# Side-chain variants of a helical minibinder against 2-C-methyl-D-erythritol 2,4-cyclodiphosphate synthase

The starting design was a 76-residue minibinder that laid two helices across a sheet of its target, the bacterial enzyme 2-C-methyl-D-erythritol 2,4-cyclodiphosphate synthase. All structures and outcomes described here were computed, and none was measured experimentally.

Target sequence: MAKEVRIGHSFDAHRFRRGRKLILGGVEIPHDKGLAGHSDADAVLHALINAILGAMAEGDIGTHFPDSDPAYKNIASTELLKKVLQIAARKGFKLVNVDVTLVTQQPKLSPHYLGMRKSVAKLCRVAENRISIKAATTEKLGWTGTGKGMAANALVLLSR

Starting binder sequence: NSENLSPGEKAARARRIRELIEEMLQLWAIAAENWLAIGDEELGLTDAERAEHQAAFDEADRRVEAKAQEILDLLN

Modelled complex:
Amino acid sequence: MAKEVRIGHSFDAHRFRRGRKLILGGVEIPHDKGLAGHSDADAVLHALINAILGAMAEGDIGTHFPDSDPAYKNIASTELLKKVLQIAARKGFKLVNVDVTLVTQQPKLSPHYLGMRKSVAKLCRVAENRISIKAATTEKLGWTGTGKGMAANALVLLSR
Amino acid sequence: NSENLSPGEKAARARRIRELIEEMLQLWAIAAENWLAIGDEELGLTDAERAEHQAAFDEADRRVEAKAQEILDLLN
């Protein structure tokens, strides 16, 4: 009897904004701009949250944590991830694999891959070898190539 | 039934899944470009230009979903 396997995927994209810290995967990254958004705008965690919810057919981050609800104003993305992982655990799902790709021109992210990977693995309570985080550039993304913003793409596998 | 696959068949499946992931990343790049253009009030997009970006986003999203389904089919 085969285990039930679920796949979820999502992307999240944000413009850079001066005066904000750049938080990715729960880690502060040195840069002169952060990402615009309602929370800490952690594009890695937002894409991951949406991918996990999608894999469970539980909607998206806005379904569970609406911007209009003051209970979620200023809430850290790490807290949102913890809540989504609790939902997954209650449904009997285990996180099998996470693959996140960041698309940005700046800053250079390769010095931070290990830190982000460790942080996300700790938040998810899985071994580090189940988490992949890397960056890419694409020749087709003018807004990322001019430094206007950053995207994160997440793919997850769940099983139960 | 994937439980009956030989080691060579499992390796071929893994290779195909990696190819699908790479294709999805290319499609997500297209989707992200269009999505950010739609949300950029400083571009001053006309309704027609906004609709063009929306259509490109929807097509990329549809193709991503189809590839995700193909991965799921390979795993079952």

Along binder helix 1, Ile21, Met24 and Leu25 rested on target Leu155, His9 and Asn153, respectively. Binder Trp28, Ala32 and Trp35 gathered around target Phe11, and Leu36 reached target Ala13 and Trp143. In the connecting loop, Asp40 formed a salt bridge with target Arg15. Helix 2 ran back along the sheet, from Phe57 on target Phe11 to Leu75 on target Val5 and Leu157.

Each variant carried one swap in the binder and was compared with the reference, meaning the best design up to that point.

## The two helices on the target sheet

Changing leucine 75 to proline was predicted to destabilize the complex, and the starting design remained the reference. Leu75 had covered target Val5 and Leu157 from the end of helix 2, whereas the proline variant could not be placed on the target with confidence. Proline lacks both the reach of leucine and the amide hydrogen used in helical bonding, and either may have mattered.

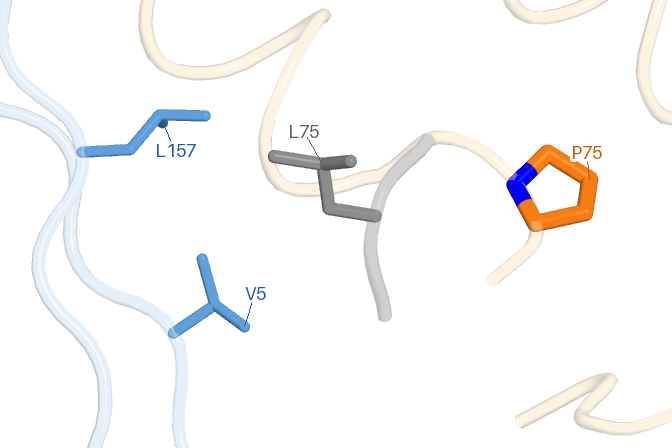
Leucine 75 to proline, overlaid on the earlier design's pose, with the old side chain in gray, the new one in orange and target Val5 and Leu157 in blue. Throughout, dashed lines are the polar contacts of just the one model drawn; the description keeps to bonds found in a majority of the models.

The swap of alanine 31 to methionine gave a large predicted gain, and this variant became the reference. Ala31, in helix 1, had made no consistent contact, but Met31 lay against target Phe11. The binder also shifted: Trp35 picked up target His14 and Arg15, and Leu36 exchanged target Ala13 for Gly149, while Met24 left target His9 and Trp28 left Phe11. A flexible, sulfur-containing side chain suits an aromatic ring and probably filled space that alanine had left open, although its contribution could not be separated from that of the new pose.

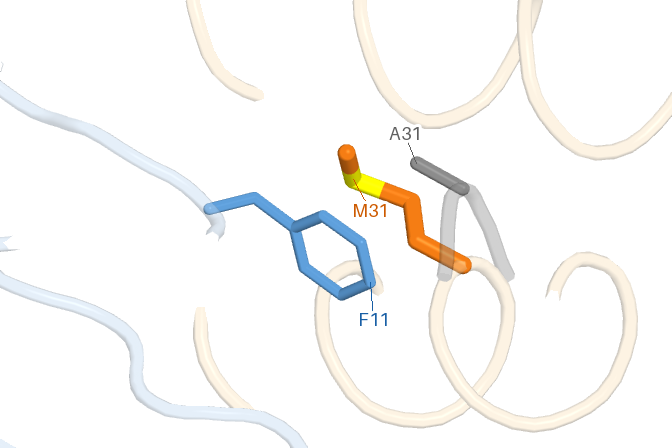
Alanine 31 to methionine, shown with target Phe11.

Alanine 68 to lysine was inferior by the score and was not kept. Ala68, in helix 2, had sat against target His9. The lysine extended over target Ile7, Gly8 and His9, and binder Trp28 and Ala32 gained target Thr101 and Val103, respectively. These added contacts did not account for the loss. One possibility is that a long, charged side chain was poorly accommodated where the helix ran close to the strand.

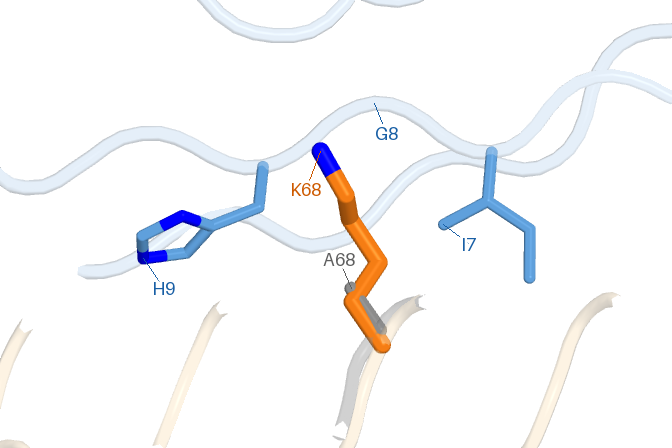
Alanine 68 to lysine, beside target Ile7, Gly8 and His9.

Shortening leucine 72 to alanine was predicted to be neutral, so the reference stood. Near the end of helix 2, the leucine had spanned target Val5, Arg6 and Ile7, of which alanine retained only Ile7. Binder Asn76 gained a hydrogen bond to the backbone of target Val5. Either that bond compensated or the lost packing had contributed little.

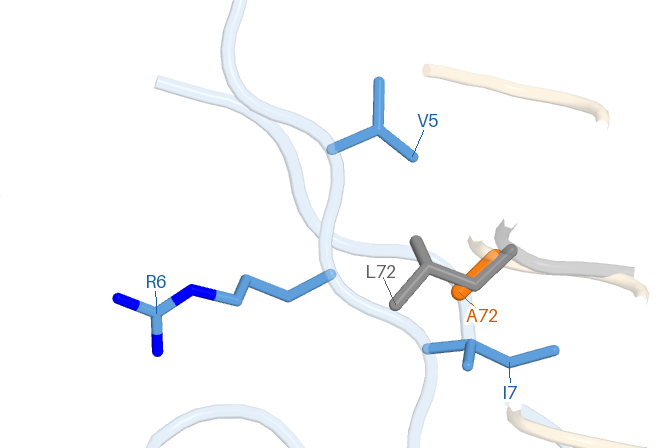
Leucine 72 to alanine, with target Val5, Arg6 and Ile7.

A predicted loss followed the swap of tryptophan 28 to phenylalanine, and tryptophan was retained. From helix 1, Trp28 had rested on target Asn153. Phenylalanine kept that contact and also met target Phe11, so no missing partner explained the result. The larger indole may have filled the space over the sheet more completely.

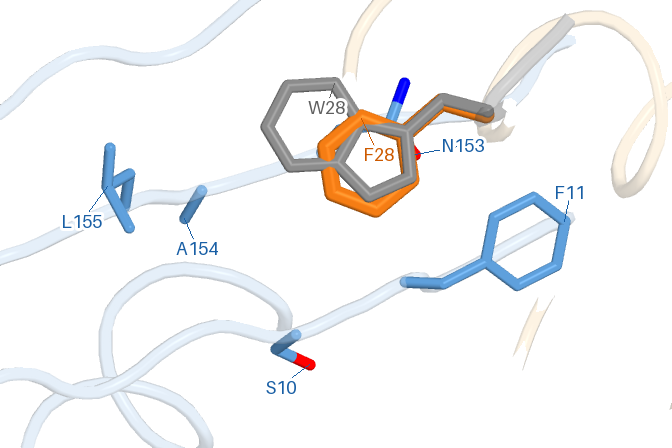
Tryptophan 28 to phenylalanine, among target residues including Phe11, Asn153 and Leu155.

## The connecting loop

Aspartate 40 to methionine was predicted to be deleterious and was set aside. In the reference, this loop aspartate lay against target Lys148 and formed a salt bridge with it. Methionine settled on target Thr144 instead. The new packing was apparently a poor substitute for a charge pair with the target's loop.

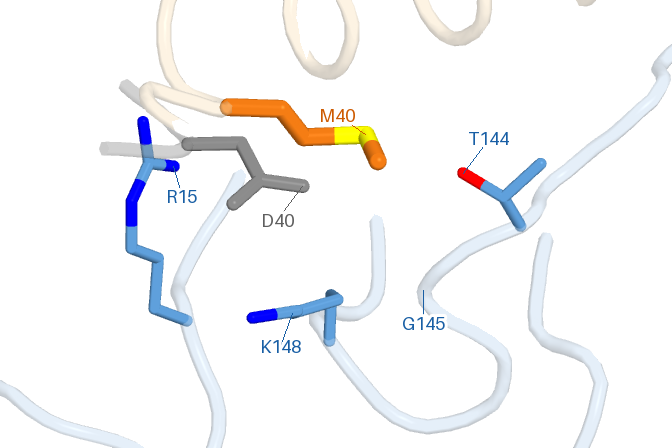
Aspartate 40 to methionine, with target Arg15, Thr144, Gly145 and Lys148.

The variant with glutamate 42 to aspartate scored about level with the reference and did not replace it. Both acids formed a salt bridge from the binder loop to target Lys148. Elsewhere, Leu36 lost its packing against target Gly149, as did Glu65 against target His9, without evident cost. The shorter side chain seemed sufficient to reach the lysine.

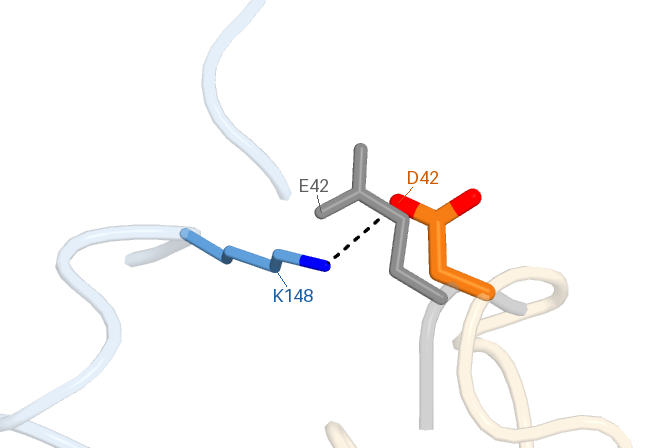
Glutamate 42 to aspartate, next to target Lys148.

## The helix faces and the adjoining loops

Exchanging isoleucine 21 to leucine brought neither a predicted gain nor a loss, and the reference was unchanged. Ile21, in helix 1, had packed against target Leu155, while leucine only grazed that residue and target Asp99. The looser fit suggested that the exact shape of a hydrophobic side chain mattered little here.

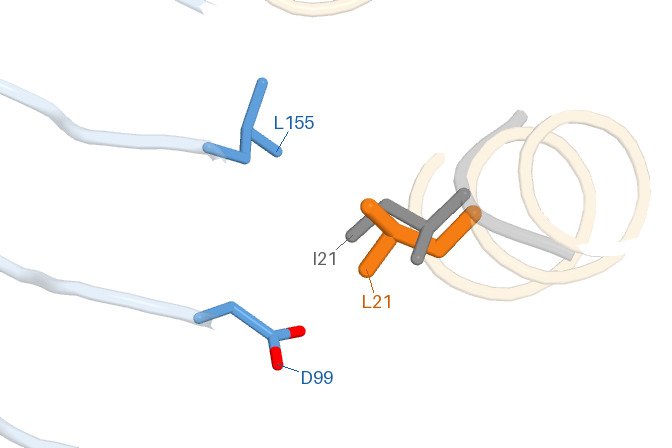
Isoleucine 21 to leucine, with target Asp99 and Leu155.

Alanine 29 to lysine was predicted to be beneficial and was carried forward together with Met31. Ala29, in helix 1, had touched target Leu141. The lysine instead brushed the target stretch from Ala136 to Glu139, and binder Ala32 gained a contact with target Val103. A positive charge near Glu139 and the neighboring backbone carbonyls may have been favorable, but such light contacts supported only a tentative explanation.

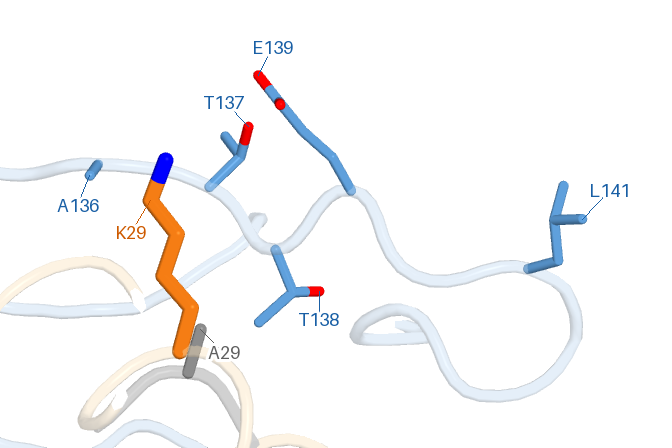
Alanine 29 to lysine, alongside target Ala136, Thr137, Thr138, Glu139 and Leu141.

Changing alanine 68 to tyrosine was predicted to be harmful, so alanine stayed. In this reference Ala68 contacted target Ile7 and His9. Tyrosine kept both and added a hydrogen bond to the Ile7 backbone, while binder Trp28 gained target Leu155 and Leu75 gained Ile7. However, the flanking Val64 and Ile71 came away from target His9 and Ile7, and Trp35 from target Phe11. Taken with the lysine variant, this suggested that bulk at position 68 interfered with the seating of helix 2, even when the new side chain made contacts of its own.

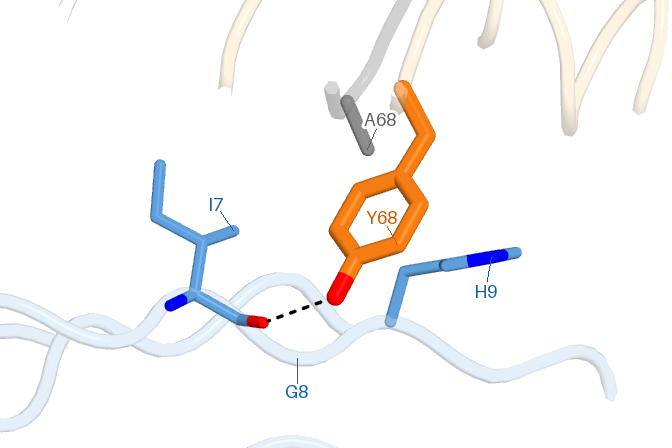
Alanine 68 to tyrosine, with target Ile7, Gly8 and His9.

Phenylalanine 57 to methionine was predicted to be harmless, though it was not adopted. The ring had packed from helix 2 against target Phe11, which methionine scarcely reached. With helix 1 also covering Phe11, close contact from this side may have been dispensable.

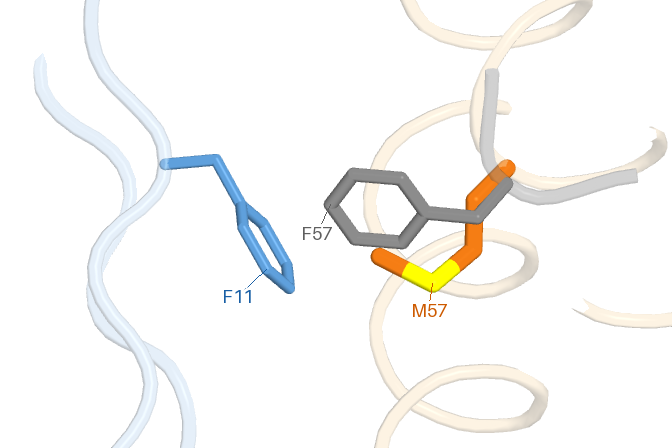
Phenylalanine 57 to methionine, near target Phe11.

The swap of glutamate 42 to glutamine left the prediction essentially unchanged, and the reference kept its glutamate. The loop's salt bridge to target Lys148 became a hydrogen bond to the same residue. As aspartate had also been tolerated, a polar partner appeared to be enough at position 42, perhaps because binder Asp40 already supplied a countercharge.

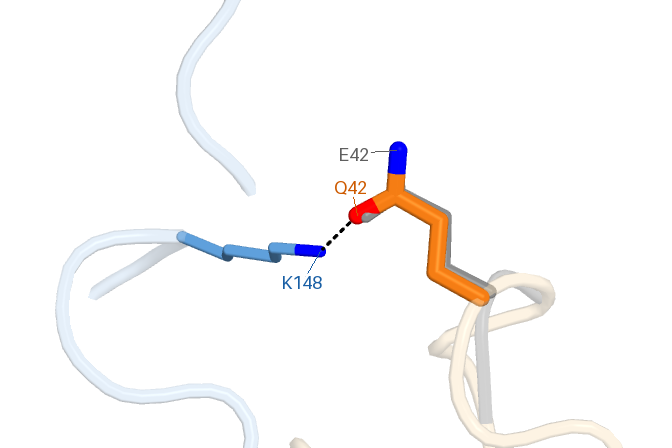
Glutamate 42 to glutamine, shown with target Lys148.

Leucine 72 to asparagine was neither superior nor inferior by the score and was not carried forward. Leucine had contacted target Val5 and Ile7 in this reference, and asparagine held only Ile7. Contacts appeared between binder Glu3 and target Ala2, Met24 and target His9, and Leu75 and target Val5. Like the alanine variant, this one implied that position 72 did not require a large hydrophobic residue.

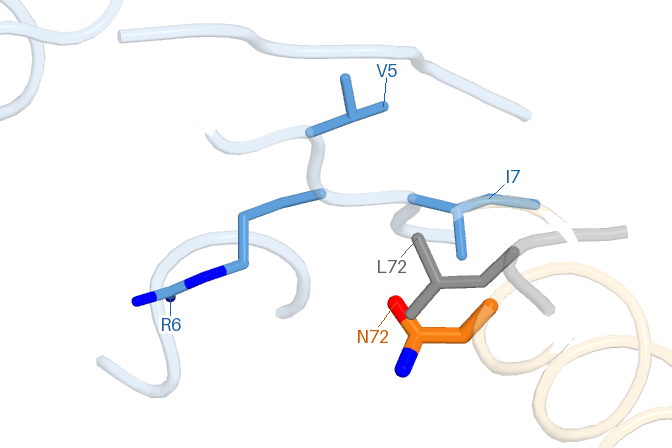
Leucine 72 to asparagine, beside target Val5, Arg6 and Ile7.

Changing isoleucine 21 to lysine was predicted to stabilize the complex, and the new reference combined Lys21 with Lys29 and Met31. Lysine preserved the packing that isoleucine had made against target Leu155 and added a salt bridge to target Asp99. Binder Leu25 also gained target Ala136. The site set a nonpolar residue beside an acid, and lysine probably served both, with its aliphatic stem on the first and its charged tip at the second. Neither isoleucine nor leucine could offer that charge.

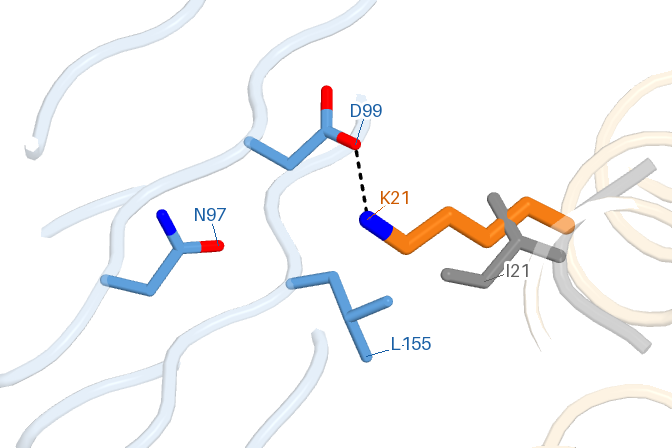
Isoleucine 21 to lysine, with target Asn97, Asp99 and Leu155.

Lysine 29 to glutamine was predicted to be neutral, and lysine remained. In the reference, Lys29 now lay on target Val103 and donated a hydrogen bond to the backbone of target Thr137. Glutamine reproduced both interactions, and binder Glu33 gained a hydrogen bond to the backbone of target Glu139. The earlier advantage over alanine therefore seemed more likely to reflect length and hydrogen bonding than positive charge.

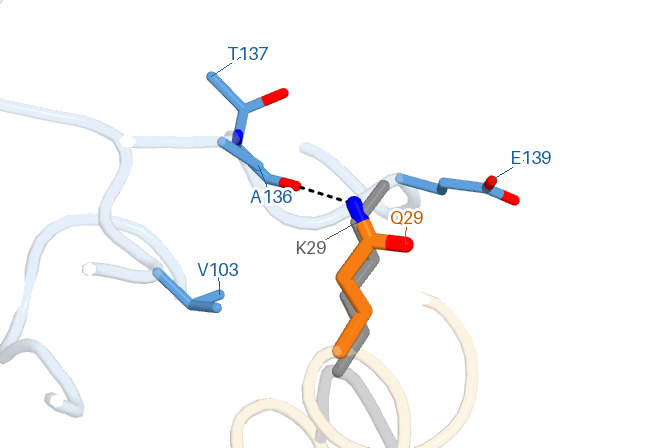
Lysine 29 to glutamine, among target Val103, Ala136, Thr137 and Glu139.

No clear predicted change came from glutamate 33 to tryptophan, which was not retained. Both side chains leaned from helix 1 onto Trp143 in a target loop, and in the variant binder Lys29 lost its hydrogen bond to the backbone of target Thr137. The larger ring found no new partner, and any benefit it brought may have been offset by the missing bond.

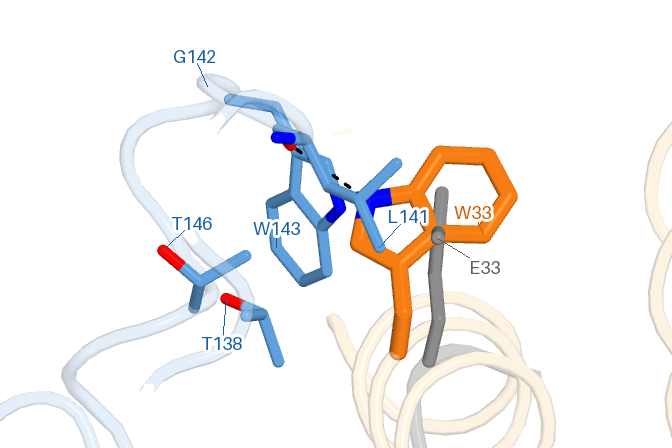
Glutamate 33 to tryptophan, with target Thr138, Leu141, Gly142, Trp143 and Thr146.

## Helix 2 along the target's first strand

The variant with leucine 75 to phenylalanine was equivalent by the score, leaving the reference in place. Leu75 contacted target Leu157 in this reference, and phenylalanine reached both Leu157 and Val5. The end of the helix thus had room for a larger hydrophobic residue but drew no evident benefit from it. This was compatible with a backbone or packing defect specific to the proline variant.

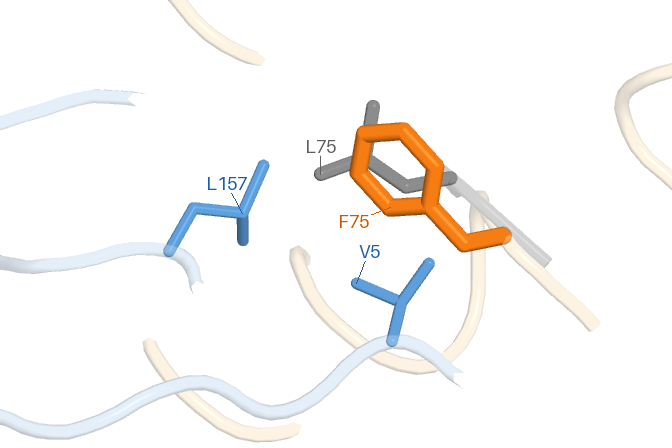
Leucine 75 to phenylalanine, shown with target Val5 and Leu157.

Enlarging phenylalanine 57 to tryptophan was predicted to be harmless but not helpful, and phenylalanine was kept. Either ring rested against target Phe11, although binder Ala32 lost its own contact with Phe11 in the variant. Together with the methionine result, this pointed to a position that accepted large nonpolar side chains of differing shape.

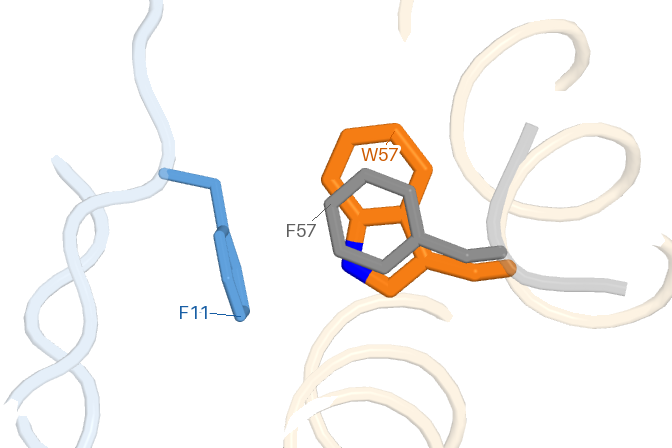
Phenylalanine 57 to tryptophan, beside target Phe11.

Aspartate 61 to asparagine was predicted neither to stabilize nor to destabilize the complex, and the reference stood. Asp61 had no persistent partner on the target, and asparagine only skimmed target His9. Binder Glu65 lost its hydrogen bond to His9, while Glu33 gained one to target Thr144. The charge at position 61 appeared to matter little.

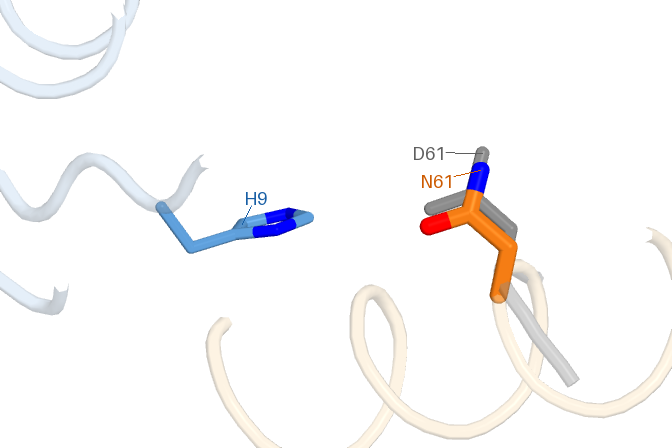
Aspartate 61 to asparagine, near target His9.

## The assembled interface

The best design overall carried three swaps: alanine 31 to methionine, alanine 29 to lysine and isoleucine 21 to lysine. It was far superior to the starting design by the score, and its interface was predicted with confidence.

Final binder sequence: NSENLSPGEKAARARRIRELKEEMLQLWKIMAENWLAIGDEELGLTDAERAEHQAAFDEADRRVEAKAQEILDLLN

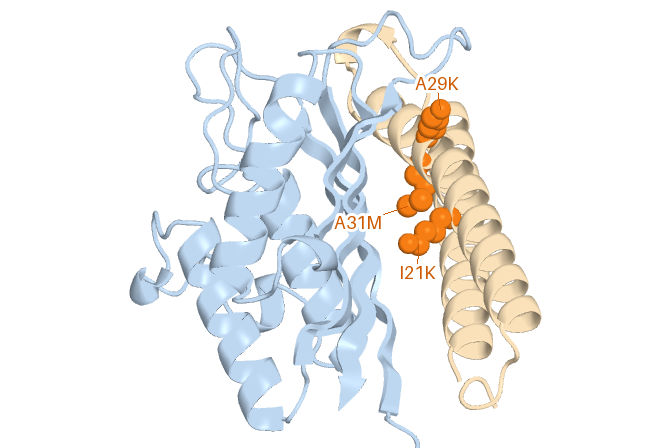
The whole final complex, with the target in pale blue, the binder in pale orange and the side chains that differ from the start as orange spheres.

The predictions favored a binder whose first helix combined nonpolar packing with long polar side chains. The largest gain came with methionine at position 31 against target Phe11, and tryptophan was preferred to phenylalanine at position 28, over target Asn153. Position 21 did best with lysine, which could both cover target Leu155 and pair with Asp99. Position 29 favored a long hydrogen-bond donor, lysine or glutamine, directed at the backbone of target Thr137. Binder Trp35 and Leu36 extended the modelled interface to target Arg15 and Trp143, but were never varied.

In the loop, the predictions favored aspartate over methionine at position 40, opposite target Lys148, and accepted an acid or an amide at position 42. On helix 2 they favored a small residue at position 68, facing target His9, while positions 57, 61 and 72 tolerated every swap tried and position 75 took leucine or phenylalanine. The changes to avoid, by these predictions, were bulk at 68, proline at 75, a smaller ring at 28 and a nonpolar replacement for the acid at 40.